User: The target is a lipocalin-like domain-containing protein from Bacteroidales.

Target sequence: MMKRTISTLLIAILLPVIAGCTRNDGDIGTWFGSWKLERITIDGLIDEKYQGDIFWQFQSSVFCMRKILPHNEHEERWGTWKELGDNMLQLDFTHTDDSHPDGKDLYTPWPETHITRGITELKVLKLEVDDMRLQYTADDGTLYIYFLNKW

Starting minibinder: QLSYEELEEAMEQIVRRYRNGEISRREAEYLLNELGDQAWEAAAEEGASRPERIRLIRYIFRVYEQLMREAQ

In silico complex, binder last:
């Protein structure tokens, strides 16, 4: 029976950095990390109901909407994500709650983001080191633009 | 078999190199993302469900956040 060892993980991870090269030619995980959702526009107008309390977080295939709550607490909603061709982002909120120990729903996006359970595709308008802008056109034609800053 | 101790040791080494100025924050993020991809794949090969793999990646993210905060 074969086991994966820490030395295998360390070799695969450390060699590109030691050699001075990265796998993506210096583009080191543009999506990775925590992005503060600064504002949302709805058909070009600022959504005044959004309180600036949600972070969009990307790591590997996992996507999280972390909402900041009083007393330094937070709650998270989980999905997965992937890049599609033509500068498109896919968010996948189709996963189940079967592993939720107290019945809390961890897989439904926060309603104030205007994203619901299911597959949502967003056009990437801008993706820079510290600035991301995404566009979602809902089925009824409503146009949402999300403005995010690297946190 | 994926070992949480080995995973945590790998994350600590990445953060130590960042703290020591050996790699940039972007390079540390790349390495942690690669580590996450490998953990995701290993867990899938061991039969973990998608929710279990999501929890694993969120665990890695939270450990990363703590380690980066402590490196300040």

All structures and binding effects here are computed, not measured.

What does Glu29→Asp/Asp37→Asn do to the binder? Glu29 touches target Phe32 and pairs with Lys150, while Asp37 hydrogen-bonds to target Ser60.

Advisor: Predicted binding is improved, making this the current lead. Asp29 keeps Phe32 but loses the salt bridge, and Asn37 retains a backbone hydrogen bond to Ser60. These contacts don't explain the gain, though binder Leu32 now also meets Phe32.

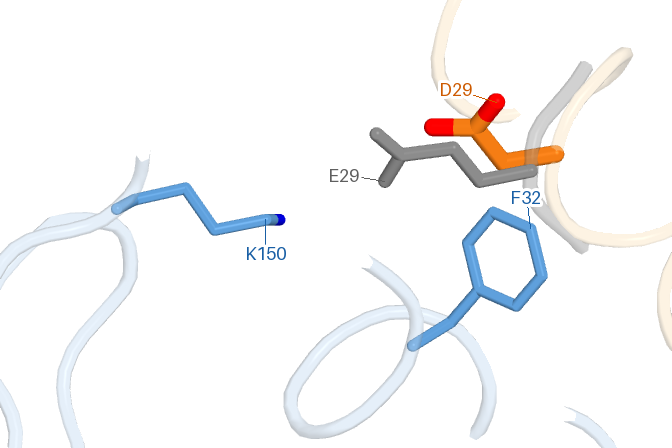
Glu29→Asp near target Phe32 and Lys150, with the old side chain gray, the new one orange and target residues blue. Dashes in these pictures mark polar contacts in a single prediction; the discussion ignores those that don't recur across predictions.

User: And Asn33→Pro/Glu34→Met/Asn37→Gln? In helix 2, Asn33 touches target Phe32, both asparagines hydrogen-bond to Ser60, and Glu34 has no stable partner.

Advisor: Computed binding falls sharply, and no reliable complex emerges. Proline lacks a backbone NH and may distort the helix, although the other edits could contribute.

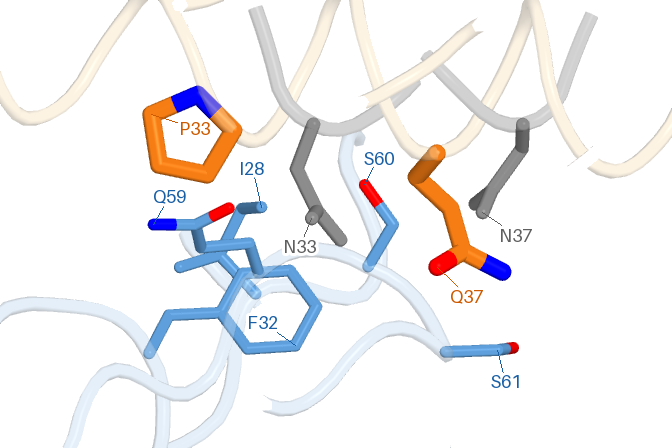
Asn33→Pro/Asn37→Gln with target Phe32 and Ser60.

User: What about Leu2→Phe/Pro51→Tyr/Arg58→Glu? Leu2 touches target Met2, and Pro51 touches Asp97. Arg58, in helix 3, lies across target Val62, Cys64 and Trp78, bonding to Gln57 and Glu76.

Advisor: This variant is predicted to bind much worse. Phe2 meets target Ile6, and Tyr51 gains contacts around His100. Glu58 pairs with target Arg66 but faces Glu76's like charge and loses Gln57, Val62 and Cys64, probably outweighing those gains.

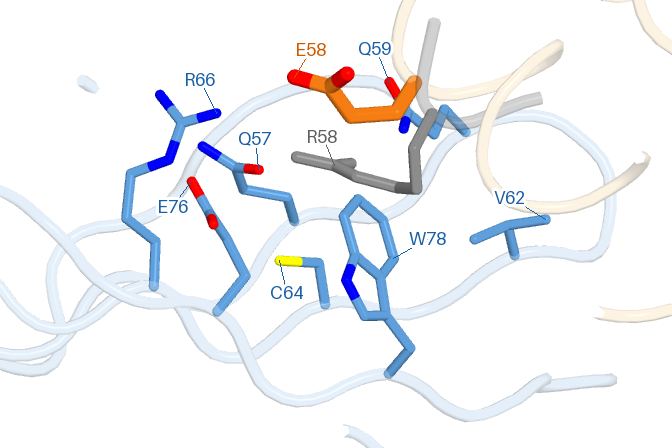
Arg58→Glu among target Gln57, Arg66, Glu76 and Trp78.

User: How does Gln13→Phe/Ile57→Tyr/Phe61→Tyr fare? Gln13 grazes target Leu10, Ile57 contacts Gln59 and Val62, and Phe61 contacts Phe32, Gly33, Gln57 and Gln59.

Advisor: The predicted effect is strongly negative, with no dependable placement of the binder. The tyrosines may crowd a snug part of the interface.

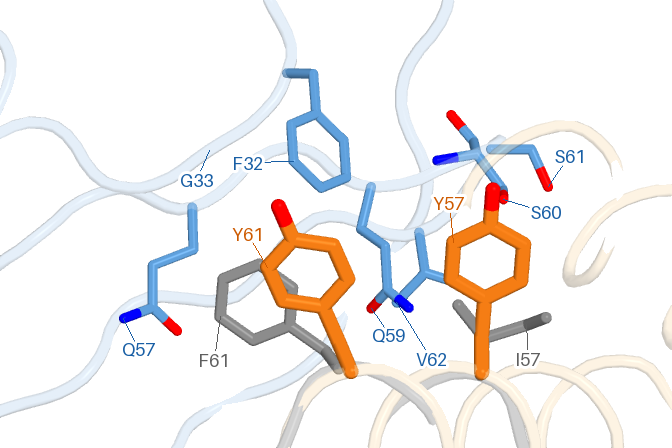
Ile57→Tyr/Phe61→Tyr, overlaid on the earlier design's pose, near target Gln59 and Val62.

User: What happens with Tyr30→Glu/Asn33→Glu/Arg50→Val? Tyr30 rests against target Ile28, Asn33 contacts Phe32 and Ser60, and Arg50 only brushes His95.

Advisor: Computed binding goes up, and this becomes the current lead. Glu30 adds target Asn24, Glu33 adds Ile28 while still hydrogen-bonding to Ser60's backbone, and Val50 settles against His95. A closer fit at any of these spots could be responsible.

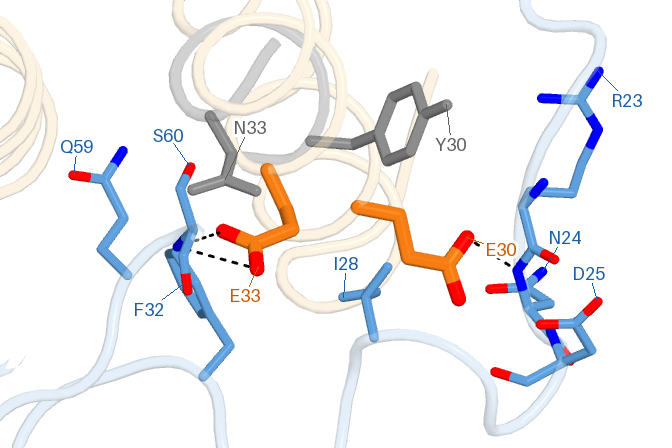
Tyr30→Glu/Asn33→Glu near target Asn24, Ile28, Phe32 and Ser60.

User: And Ala42→Arg/Arg62→His, where neither original residue holds a target contact?

Advisor: Predicted binding is essentially unchanged, so the current lead stays. Arg42 finds no partner, while His62 hydrogen-bonds to target Glu76. The binder shifts and its Phe61 leaves target Gly33, perhaps offsetting that bond.

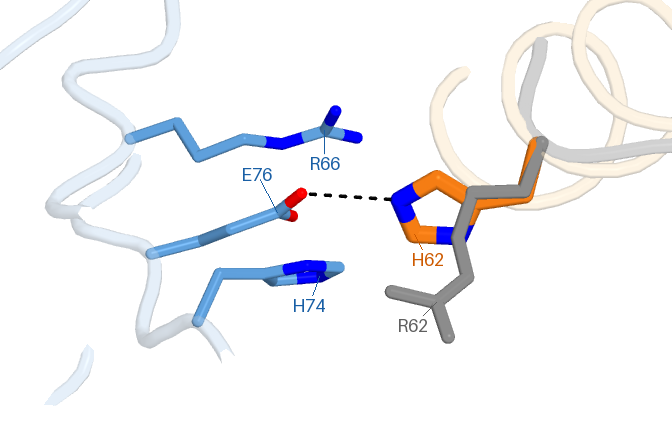
Arg62→His near target Arg66, His74 and Glu76.

User: What of Ala10→Ile/Glu30→Ser? Ala10 skims target Leu14, and Glu30 touches Asn24 and Ile28.

Advisor: The predicted effect is about neutral, and neither edit is kept. Ile10 reaches target Ile6 and Leu9, while Ser30 keeps only Ile28, so gains and losses may cancel.

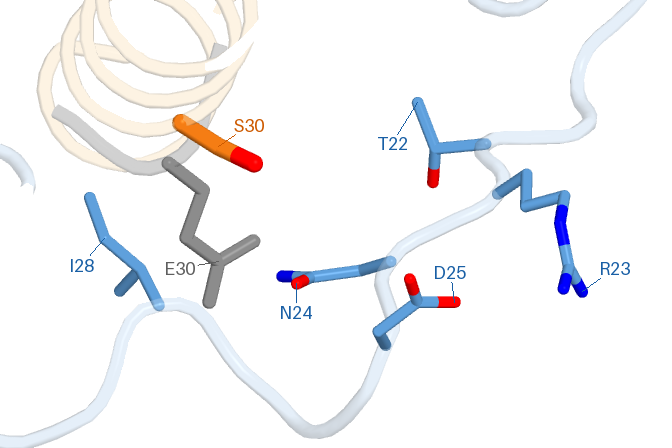
Glu30→Ser beside target Asn24 and Ile28.

User: How about Asp29→Ser/Glu46→Gly/Arg62→His? Asp29 leans on target Phe32, Glu46 grazes Lys3 and Thr5, and Arg62 has no steady partner.

Advisor: Predicted binding is greatly reduced. Ser29 only skims target Ile28 and Phe32, Gly46 and His62 hold no contacts, and the binder moves, its Leu32 leaving Phe32. A weaker hold there, or glycine loosening helix 2, may be the cause.

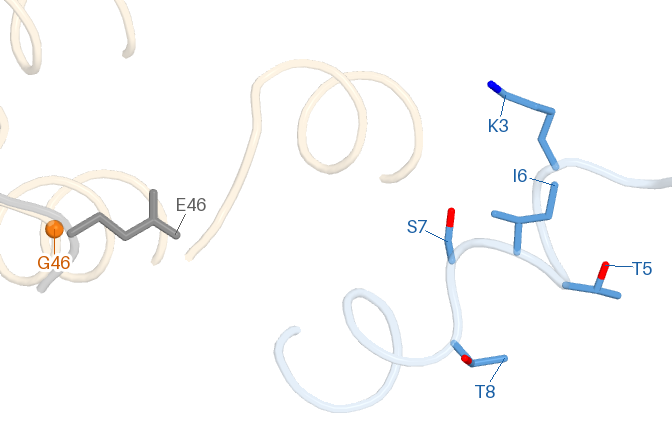
Glu46→Gly near target Lys3 and Thr5.

User: And Gln1→Ala/Ile54→Asn? Gln1 has no lasting contact, while Ile54 nestles among target Val62, Trp78, Thr80 and His95.

Advisor: Computed binding drops steeply, and the binder's position becomes uncertain. Polar asparagine probably suits this largely nonpolar patch poorly.

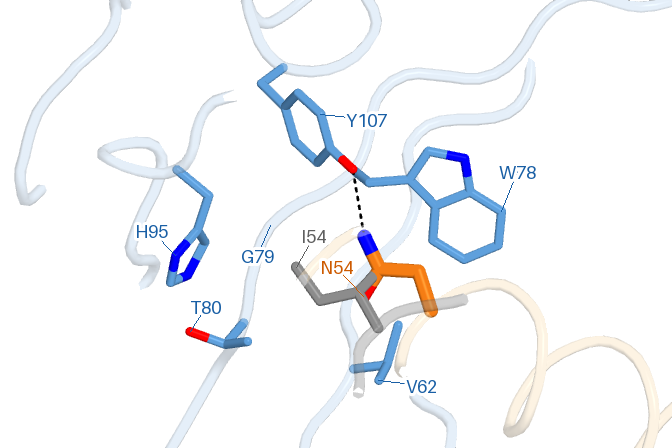
Ile54→Asn among target Val62, Trp78, Thr80 and His95.

User: What does Val50→Trp/Glu52→Asp do? Val50 touches target His95, and Glu52 has no partner.

Advisor: It is predicted to bind far worse. Trp50 hydrogen-bonds to His95 and reaches target Thr80, but binder Ile54 loses both, suggesting that the bulky ring displaces it. Asp52 remains unpaired.

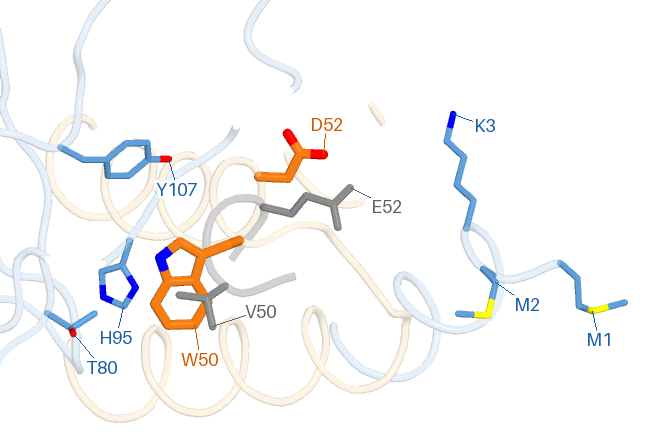
Val50→Trp/Glu52→Asp with target Thr80 and His95.

User: What about Glu34→Val/Glu65→Tyr? Glu34 has no stable contact, and Glu65 forms a salt bridge with target Arg66.

Advisor: Computed binding goes down. Val34 gains nothing, and Tyr65 merely brushes target Phe32, Gly33 and Ser34. The lost charge pair is a plausible cause, as is valine's poor fit in helices.

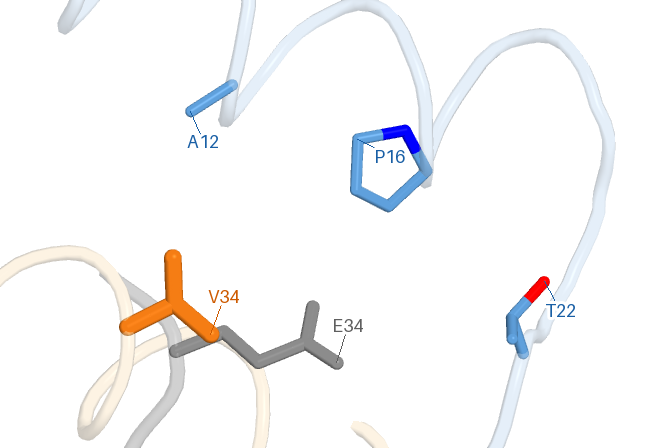
Glu34→Val with target Ala12, Pro16 and Thr22.

User: And Glu6→Asp/Arg58→Ala? Glu6 grazes target Leu10, while Arg58 spans the strands from Gln57 to Trp78.

Advisor: The predicted effect is heavily negative. Asp6 meets target Ile6, but Ala58 keeps only Trp78. Alanine adds no charge clash, so losing arginine's reach and bonds likely matters in itself.

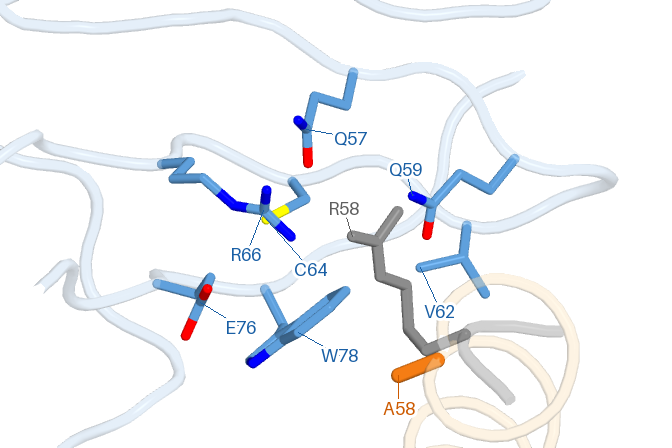
Arg58→Ala facing target Gln57, Val62, Glu76 and Trp78.

User: How does Leu2→Phe/Glu33→Ile fare? Leu2 touches target Ile6, while Glu33 contacts Ile28 and Phe32 and hydrogen-bonds to Ser60's backbone.

Advisor: Predicted binding is reduced. Both replacements keep the nonpolar contacts, but isoleucine's side chain cannot hydrogen-bond to Ser60, which may account for the decline.

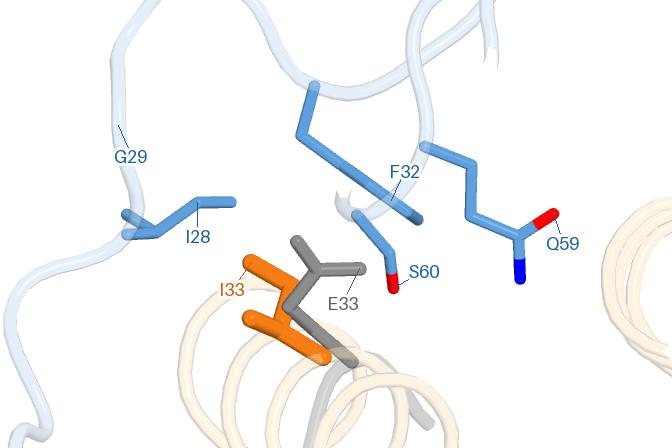
Glu33→Ile near target Ile28, Phe32 and Ser60.

User: What of Leu31→Thr/Ile54→Asn? Leu31 touches target Val17, and Ile54 fills the patch beside Trp78.

Advisor: The variant is predicted to bind much worse. The binder shifts, Thr31 loses Val17, and Asn54 keeps target Val62 and Trp78 but not Thr80 or His95. Both Asn54 variants fare badly, pointing to a need for nonpolar bulk there.

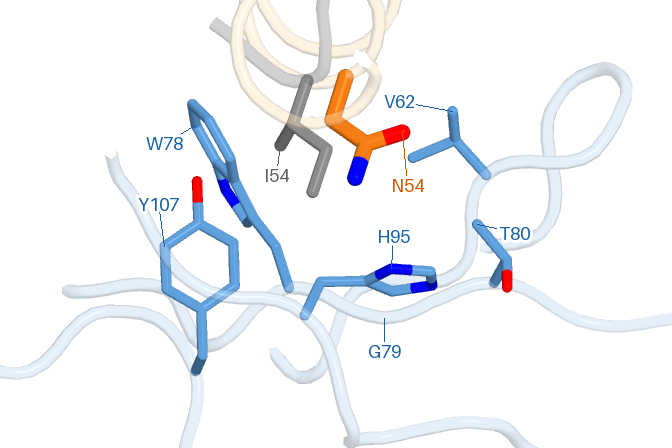
Ile54→Asn beside target Val62, Trp78, Thr80 and His95.

User: And Gly36→Ser/Arg62→His? Gly36 just brushes target Ser60, and Arg62 holds no contact.

Advisor: Computed binding rises, giving a new current lead. Ser36 fits against target Gln59 and hydrogen-bonds to it, and His62 bonds to Glu76. Earlier His62 variants bring no gain, so Ser36 is the likelier contributor, though it is never tested alone.

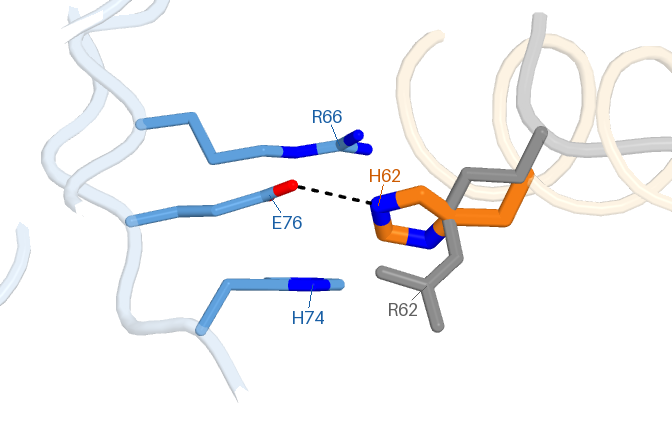
Arg62→His with target Arg66, His74 and Glu76.

User: What happens with Leu32→Ile/Arg55→Glu/Arg58→Lys? Leu32 touches target Phe32, Arg55 contacts Trp78 and pairs with Asp97, and Arg58 bonds to Gln57 and Glu76.

Advisor: Predicted binding falls a long way. The binder shifts, Ile32 and Glu55 lose their contacts, and Lys58 retains only target Trp78. Glu55 may be repelled by Asp97, and lysine apparently cannot reproduce arginine's bonding.

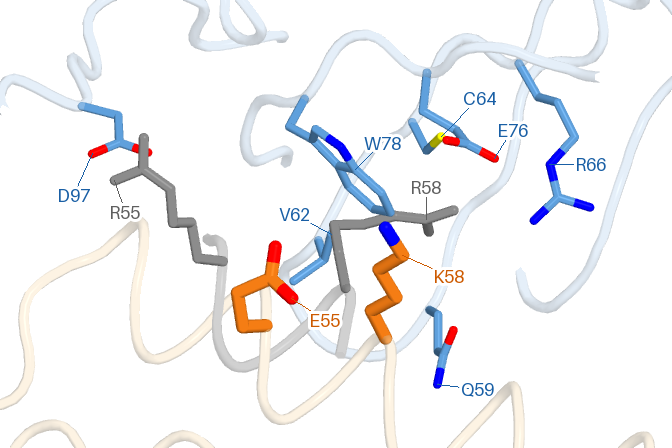
Arg55→Glu/Arg58→Lys near target Glu76, Trp78 and Asp97.

User: Which design is best overall, and what does this target want?

Advisor: The best carries Glu29→Asp/Tyr30→Glu/Asn33→Glu/Gly36→Ser/Asp37→Asn/Arg50→Val/Arg62→His. It is predicted to bind far better than the start, with a confidently modelled interface.

Its sequence: QLSYEELEEAMEQIVRRYRNGEISRREADELLEELSNQAWEAAAEEGASVPERIRLIRYIFHVYEQLMREAQ

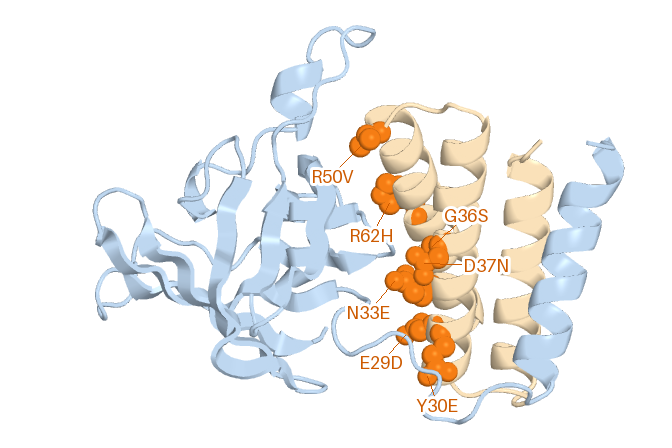
The final complex, with the target pale blue, the binder pale orange and side chains that differ from the start as orange spheres.

Although edits are always tested in groups, the predictions favor a consistent pattern. On helix 3, binder Ile54 covers the target's Val62/Trp78 patch, with Ile57 and Phe61 beside target Gln59 and a compact residue at binder position 50. Binder Arg55, Arg58 and Glu65 complement target Asp97, Glu76 and Arg66, respectively.

On helix 2, they favor binder Asp29 and Leu32 against target Phe32, and polar side chains at 33, 36 and 37 that hydrogen-bond to target Gln59 and Ser60.

The changes to avoid, judging by the variants that contain them, are replacing binder Arg58, breaking the other charge pairs, and placing asparagine at 54, tryptophan at 50, tyrosines at 57 and 61, or proline or isoleucine at 33.